Student: The target is the cell division protein SepF from Cyanophyceae: MANLLPLPGISNYTIAVLTPQTFDETAQAVDALKAGTVILLNFASLGTELAQRFADFAAGSTCAISGHQQQLGHQLYLFTPPTVDIITQLKTC

The starting design is a 67-residue minibinder: QSVSEILREKLEKAFEENPDKGKPVVVELTTTSLRELMEFIIATLEVVKEKGIIGDIIVEVTLRPPQ

The two are predicted to dock like this:
Amino acid sequence: MANLLPLPGISNYTIAVLTPQTFDETAQAVDALKAGTVILLNFASLGTELAQRFADFAAGSTCAISGHQQQLGHQLYLFTPPTVDIITQLKTC
Amino acid sequence: QSVSEILREKLEKAFEENPDKGKPVVVELTTTSLRELMEFIIATLEVVKEKGIIGDIIVEVTLRPPQ
């Protein structure tokens, strides 16, 4: 049963700010999210339709793992793993 | 002394010390509190929006147990 679990009492978290330019880069960011990374995805350099498609993919993937998501600005999205419930702390009070 | 000031200072230092635009800016932090982790996430977002940072940023946070 031992996996990449953190040592008792010590945990490591990554916050990654990424600017994906392709679907493959977005999928890689989602893979990091599945591994426990908090990702902030900036799609502002993309055209509107492409940015929406990538954001929808990331949002659906986040939903599938019961993660959390928040749009924080123009084409700027936060996605967090299930264990990092930042949305509850920031918005749903 | 605040969590956001600590993160902001570290990001600014790392940005100045990272001359290669093609590589992520990396910042490493340690905390004893899950609440501070959330504050680091918020502070990272604020810096990105305020500075108009283009390029990737990696913030690695080690959460240690309280003493």
């Amino acid at each position: 049963m031992a996996n990449l679990l953190p040592l008792p009492g010590i945990s490591n978290y990554t916050i990654a700010v990424l600017t994906p330019q392709t679907f493959d880069e977005t999928a890689q960011a989602v893979d990091a999210l599945k591994a426990g990374t908090v990702i902030l995805l900036n799609f502002a350099s993309l055209g509107t339709e492409l940015a929406q498609r990538f954001a929808d993919f990331a949002a659906g993937s986040t939903c599938a793992i019961s993660g959390h998501q928040q749009q924080l600005g123009h084409q700027l999205y936060l996605f967090t793993p299930p264990t990092v419930d930042i949305i509850t702390q920031l918005k749903t009070c | 002394q605040s969590v956001s000031e600590i993160l902001r200072e570290k990001l600014e230092k790392a940005f100045e010390e990272n001359p290669d635009k093609g590589k992520p800016v990396v910042v490493e932090l340690t905390t004893t509190s899950l609440r501070e982790l959330m504050e680091f996430i918020i502070a990272t977002l604020e810096v990105v929006k305020e500075k108009g940072i283009i390029g990737d940023i990696i913030v690695e946070v080690t959460l240690r147990p309280p003493q």

How does it sit on SepF?

Tutor: Its second strand pairs with a target strand, making backbone hydrogen bonds from binder Ile57, Val59, Val61 and Leu63 to target Val17, Ile15, Tyr13 and Ser11. Its second helix covers a hydrophobic surface that includes target Val38, Leu40, Leu72 and Leu78. None of these binders has been made or tested, so structures and outcomes alike are computed. Residues belong to the binder unless I assign them to the target.

Student: What happens with Asp56 to Phe and Leu63 to Phe together?

Tutor: The predicted effect is strongly negative. Asp56, in the loop before the strand, hydrogen-bonds to target Thr19, while Leu63 rests against target Ser11 and Tyr13. Phenylalanine removes a polar side chain at one end and adds bulk at the other. The variant cannot be placed reliably, and either mutation could be responsible.

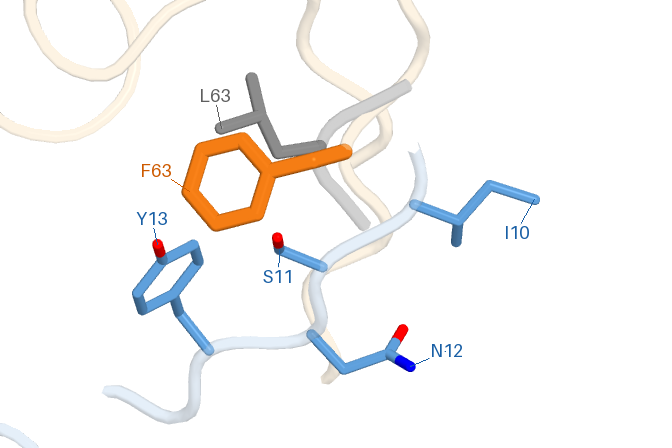
Leu63 to Phe is overlaid on the earlier pose near target Ser11 and Tyr13, with the old side chain gray, the new one orange and target residues blue. Dashes in these pictures mark polar contacts in a single prediction; the text goes by what most predictions agree on, which may be fewer bonds.

Student: And Leu45 to Glu?

Tutor: That is a far poorer predicted binder than the start. Leu45 points from the helix onto target Leu40 and Leu72. Glutamate yields no dependable pose, probably because burying a charge among leucines is costly.

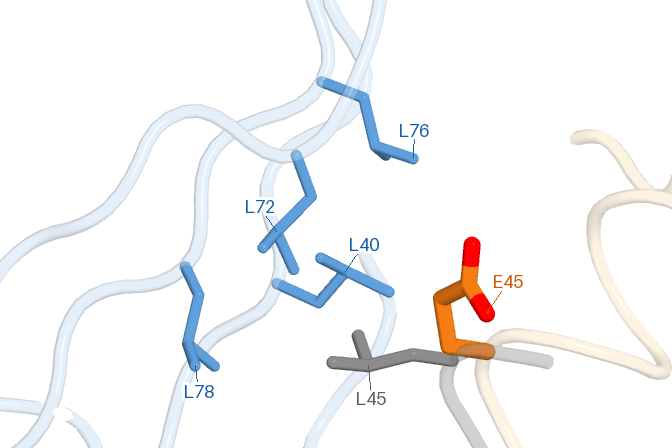
Leu45 to Glu is overlaid on the earlier pose beside target Leu40, Leu72, Leu76 and Leu78.

Student: What about Ile57 to Phe?

Tutor: It is expected to reduce affinity sharply. Ile57 both pairs with target Val17 and leans on it, whereas the variant has no clear binding mode. A branched isoleucine suits a strand, and the larger ring may not fit here.

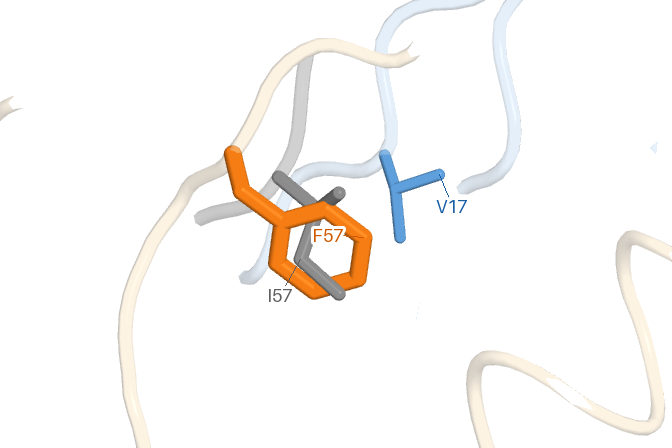
Ile57 to Phe is shown with target Val17.

Student: How does Leu45 to Ala fare?

Tutor: It gives a much better predicted binder and becomes the running best. Alanine still touches target Leu40 and Leu72. Meanwhile Ile42 reaches target Leu72, and the backbones of Ile53 and Ile54 gain hydrogen bonds to target Asn42 and Thr19. The smaller side chain plausibly lets the helix and loop settle closer. Ala45 carries forward.

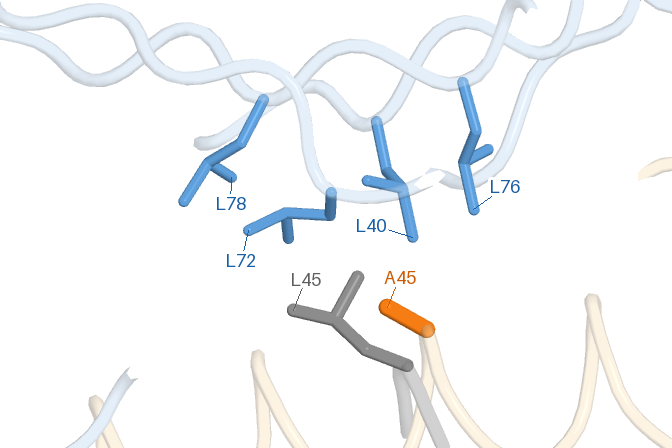
Leu45 to Ala is shown among target Leu40, Leu72, Leu76 and Leu78.

Student: Suppose that design takes Ile57 to Met, Val59 to Ser and Glu60 to Gly.

Tutor: The predicted effect is heavily negative. The original residues contact target Val17, Ile15 and Thr14, respectively, and the variant has no trustworthy placement. Losing branched hydrophobic residues and adding glycine could weaken both packing and the strand itself, though their shares cannot be separated.

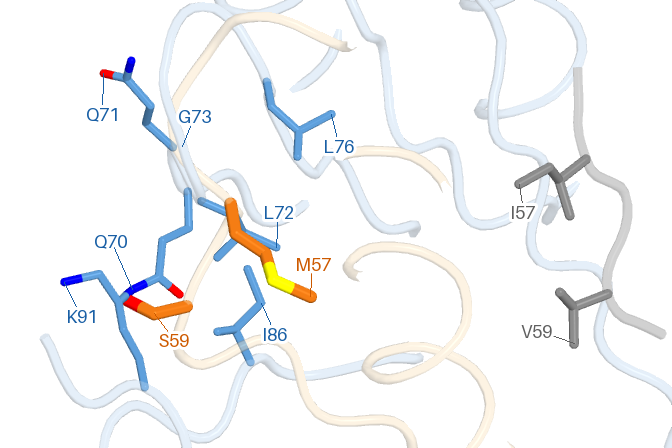
Ile57 to Met and Val59 to Ser are overlaid on the earlier pose, with target residues including Gln70, Leu72, Leu76 and Ile86.

Student: And Ile57 to Gly alone?

Tutor: It is a far poorer predicted binder, with no reliable pose. Glycine has no side chain to offer target Val17 and loosens the backbone. Since phenylalanine also fares badly, this position seems to need something of isoleucine's size and shape.

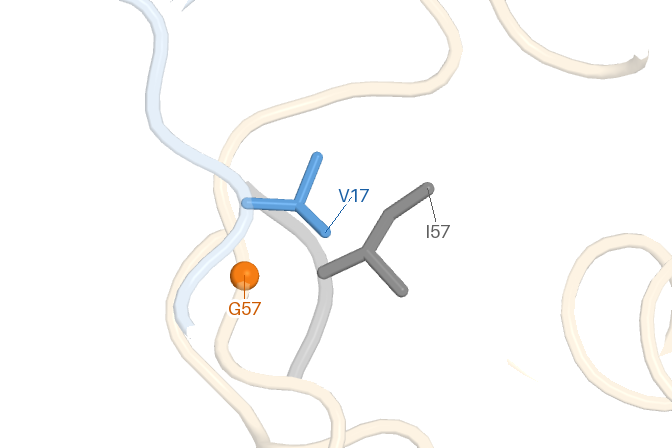
Ile57 to Gly is shown beside target Val17.

Student: What of Glu39 to Ile, Ile58 to Val and Arg64 to Gly?

Tutor: Together they are expected to reduce affinity greatly. Ile58 sits on target Ala16, whereas valine only grazes target Thr14 and Ile15. Gly64 gives up arginine's faint contact with target Gly9 and Ile10, and Asp56 loses a hydrogen bond to target Thr19. Helix position 39 makes no lasting contact either way. A weakened strand is plausible, but no mutation is isolated.

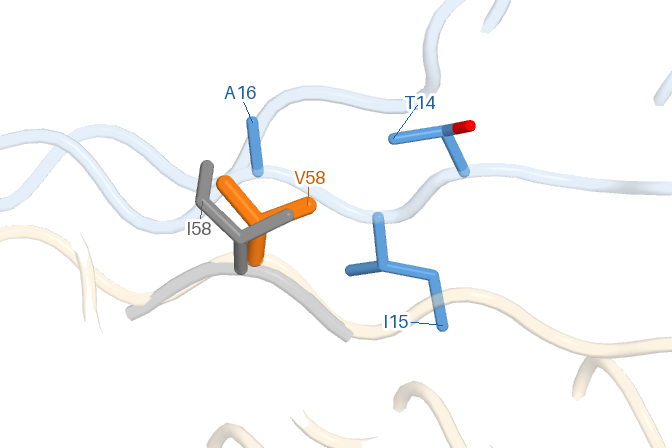
Ile58 to Val is shown with target Thr14, Ile15 and Ala16.

Student: What does Lys21 to Glu do?

Tutor: Predicted binding is about the same, so Lys21 stays. Neither side chain at this loop position engages SepF. Asp56 loses a hydrogen bond to target Thr19 here too, suggesting that this loss alone costs little.

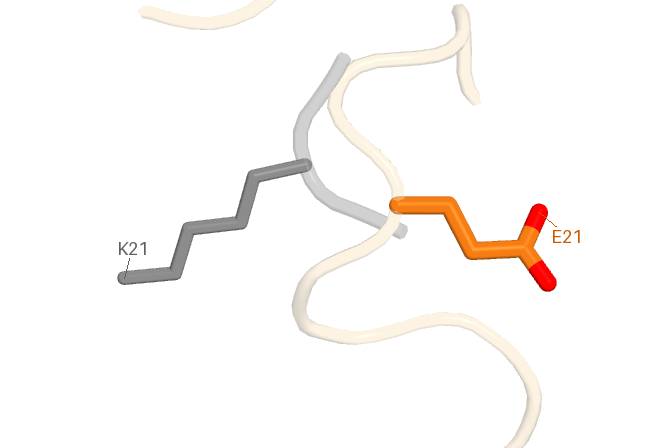
Lys21 to Glu is shown with the old binder overlaid on the new pose and no target residue close enough to draw.

Student: And Val61 to Ile?

Tutor: The predicted effect is neutral, and Val61 remains. Isoleucine preserves the backbone pairing with target Tyr13 and adds contact with target Ile15, but the Ile54 backbone loses its bond to target Thr19. The changes may offset each other.

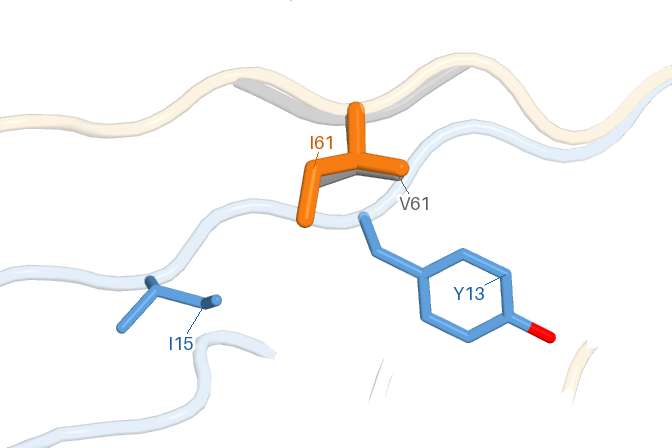
Val61 to Ile is shown with target Tyr13 and Ile15.

Student: How about Leu37 to Ile, Val59 to Ser and Thr62 to His?

Tutor: That design is a poorer predicted binder. Helix position 37 keeps target Tyr13 but loses target Ile15 and Val84. Ser59 still pairs with target Ile15 but no longer packs against it, and His62 lacks threonine's hydrogen bond to target Asn12. Ile41 and Val48 also shed contacts. Thinner hydrophobic packing may contribute, though any of the mutations could matter.

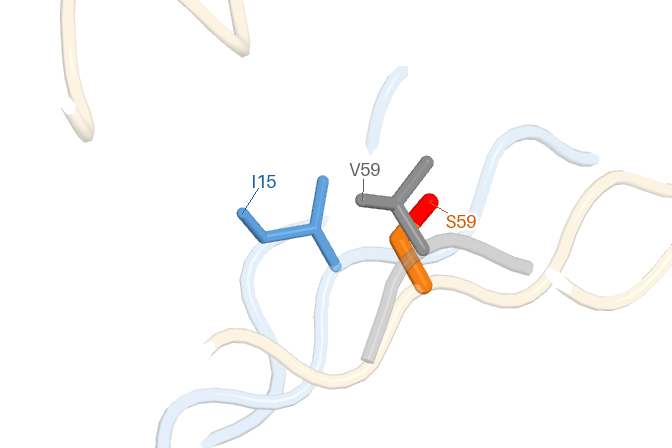
Val59 to Ser is shown beside target Ile15.

Student: What comes of Met38 to Tyr with Glu60 to Thr?

Tutor: Expected affinity hardly moves, and neither is kept. Helix position 38 trades target Ile86 and Leu90 for target Thr88. Glu60 hydrogen-bonds to target Thr14, while threonine just brushes target Tyr13 and Thr14. Both positions appear fairly tolerant.

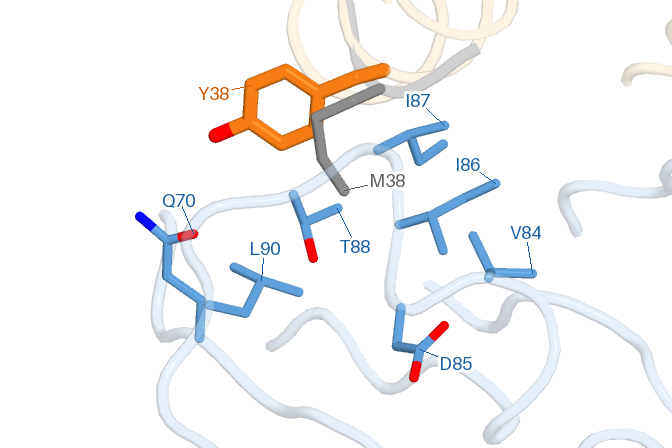
Met38 to Tyr is shown near target Ile86, Thr88 and Leu90.

Student: And Arg35 to Leu, Gly55 to Arg and Glu60 to Leu?

Tutor: The predicted effect is positive, and all three enter the running best. Leu60 lies against target Thr14 without glutamate's hydrogen bond, perhaps suiting threonine's methyl group. Helix position 35 gains a glancing contact with target Gln89, loop position 55 still skims target Val17 and Thr19, and Val48 loses target Val17. These contacts do not clearly explain the gain.

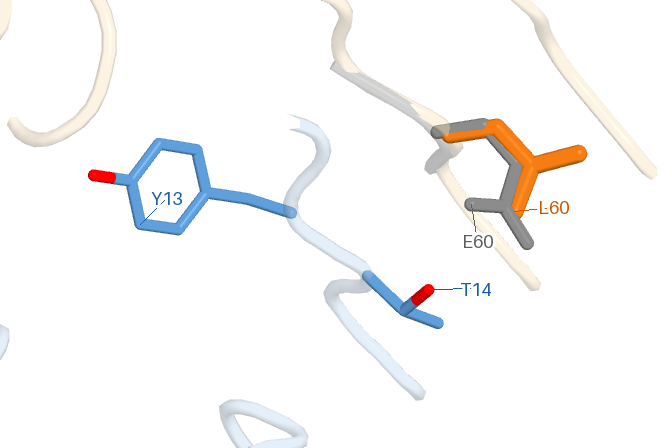
Glu60 to Leu is shown with target Tyr13 and Thr14.

Student: From there, what about Ile41 to Trp and Ile54 to Leu?

Tutor: The result is a much poorer predicted binder. From the helix, Ile41 nestles among target Ile15, Val38 and Leu78. Tryptophan also reaches target Thr80 and Val84, but Ile42 loses target Leu72 and Lys49 loses target Leu76, as though the ring displaces the helix. Leu54 may contribute too, exchanging a backbone bond to target Thr19 for packing against target Thr19 and Ser45.

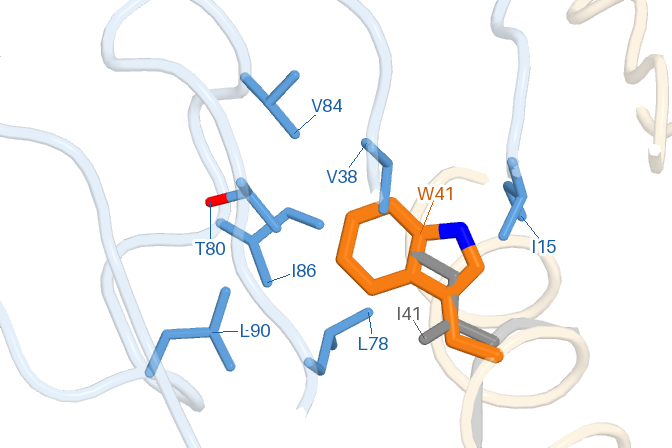
Ile41 to Trp is shown among target Ile15, Val38, Leu78, Thr80 and Val84.

Student: And Ile41 to Phe with Asp56 to Asn?

Tutor: They are expected to reduce affinity substantially. Phe41 swaps target Leu78 for target Val84, the same neighboring helix contacts disappear, and Met38 loses target Ile86. Asn56 still touches target Leu18 but drops the hydrogen bond to target Thr19's backbone. Both aromatic designs suggest crowding at position 41, although each carries another mutation.

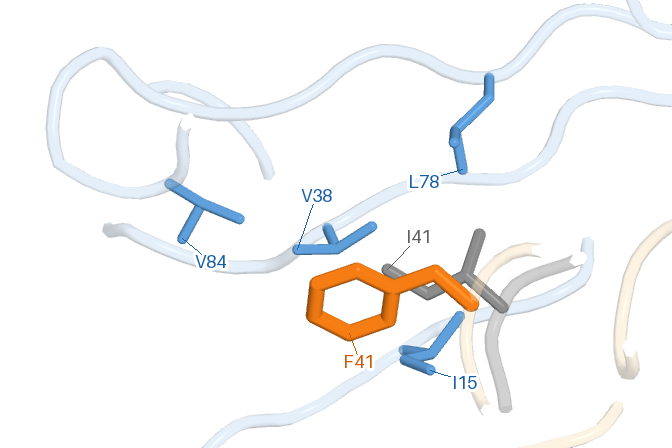
Ile41 to Phe is shown with target Ile15, Val38, Leu78 and Val84.

Student: What happens with Ile42 to Phe and Lys49 to Leu?

Tutor: This pair is expected to enhance affinity, and both join the running best. Phe42 keeps the contact with target Leu72. Leu49 gives up lysine's hydrogen bond to that residue's backbone and lies against target Gly73 and Leu76. Along the helix, Leu37, Thr44 and Val48 pick up target Ile15, Leu40 and Val17. The pair may seat the helix more fully on this hydrophobic surface.

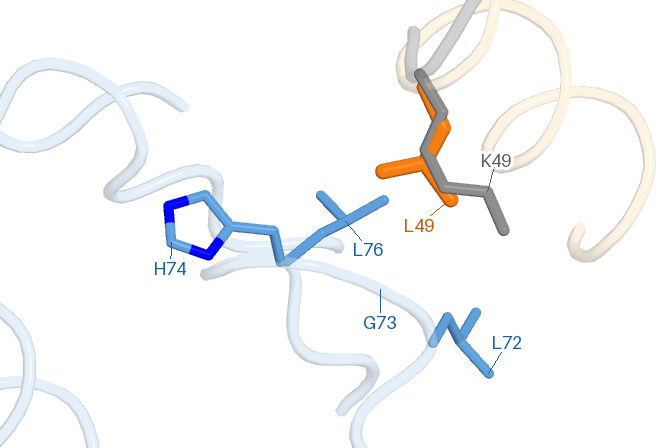
Lys49 to Leu is shown beside target Leu72, Gly73, His74 and Leu76.

Student: How does Ala45 to Gly compare?

Tutor: Its predicted effect is strongly negative, with no convincing pose. Glycine removes the methyl group that meets target Leu40 and Leu72, and it tends to destabilize helices. Position 45 apparently needs a small side chain, but still needs one.

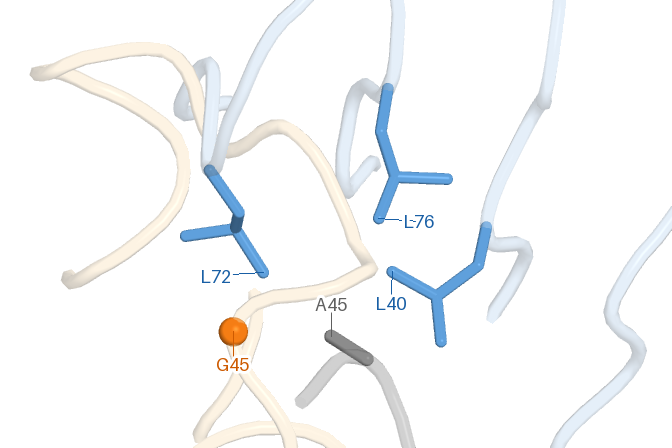
Ala45 to Gly is overlaid on the earlier pose near target Leu40, Leu72 and Leu76.

Student: And Leu34 to Met?

Tutor: Predicted affinity is essentially unchanged, so Leu34 stays. This helix position keeps target Tyr13 and trades target Ile86 for target Val84, while Leu37 loses target Ile15. Either hydrophobic side chain seems to serve.

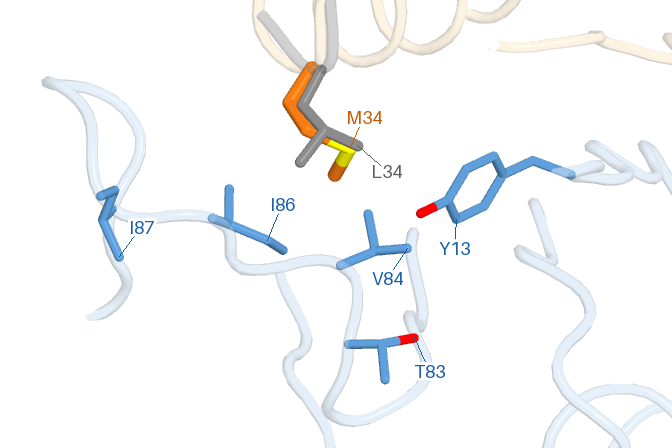
Leu34 to Met is shown with target Tyr13, Val84 and Ile86.

Student: What if Leu34 to Met and Ala45 to Gly are combined?

Tutor: That makes a far poorer predicted binder. Leu34 contacts target Tyr13 and Ile86, and Ala45 contacts target Leu40 and Leu72, but their replacements cannot be placed with confidence. The single mutations point to glycine as the likely cause.

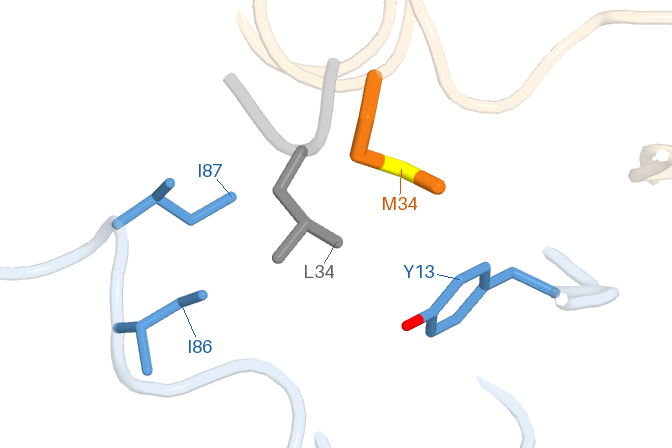
Leu34 to Met is overlaid on the earlier pose beside target Tyr13, Ile86 and Ile87.

Student: Which design is best overall?

Tutor: The one combining Arg35 to Leu, Ile42 to Phe, Leu45 to Ala, Lys49 to Leu, Gly55 to Arg and Glu60 to Leu. It is a far better predicted binder than the start, with a confidently modelled interface. Its sequence is: QSVSEILREKLEKAFEENPDKGKPVVVELTTTSLLELMEFIFATAEVVLEKGIIRDIIVLVTLRPPQ

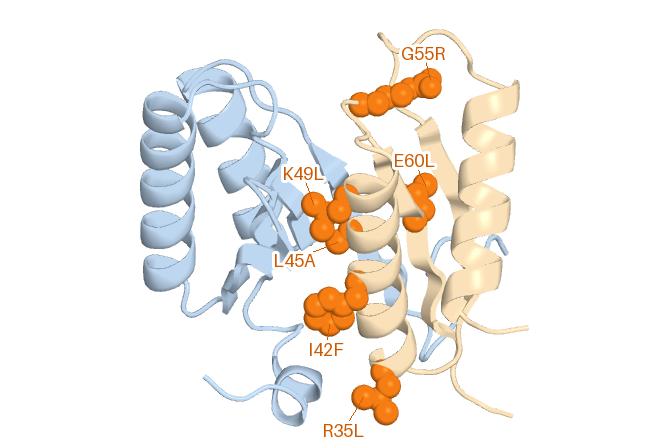
The whole final complex shows the target in pale blue and the binder in pale orange, with side chains that differ from the start as orange spheres.

Student: So what does SepF want from a binder?

Tutor: The predictions favor a strand paired along target Ser11 to Val17, with branched hydrophobic residues at positions 57 to 59, especially Ile57, and valine or isoleucine at 61. The favored design keeps Leu63 against target Tyr13, with Asp56 and Thr62 hydrogen-bonding to target Thr19 and Asn12.

They also favor a closely seated hydrophobic helix: alanine at 45, isoleucine at 41, leucine at 37, leucine or methionine at 34, and Phe42 together with Leu49. They argue against glutamate, leucine or glycine at 45, against phenylalanine or glycine at 57 and, less certainly, against aromatic rings at 41 or serine at 59.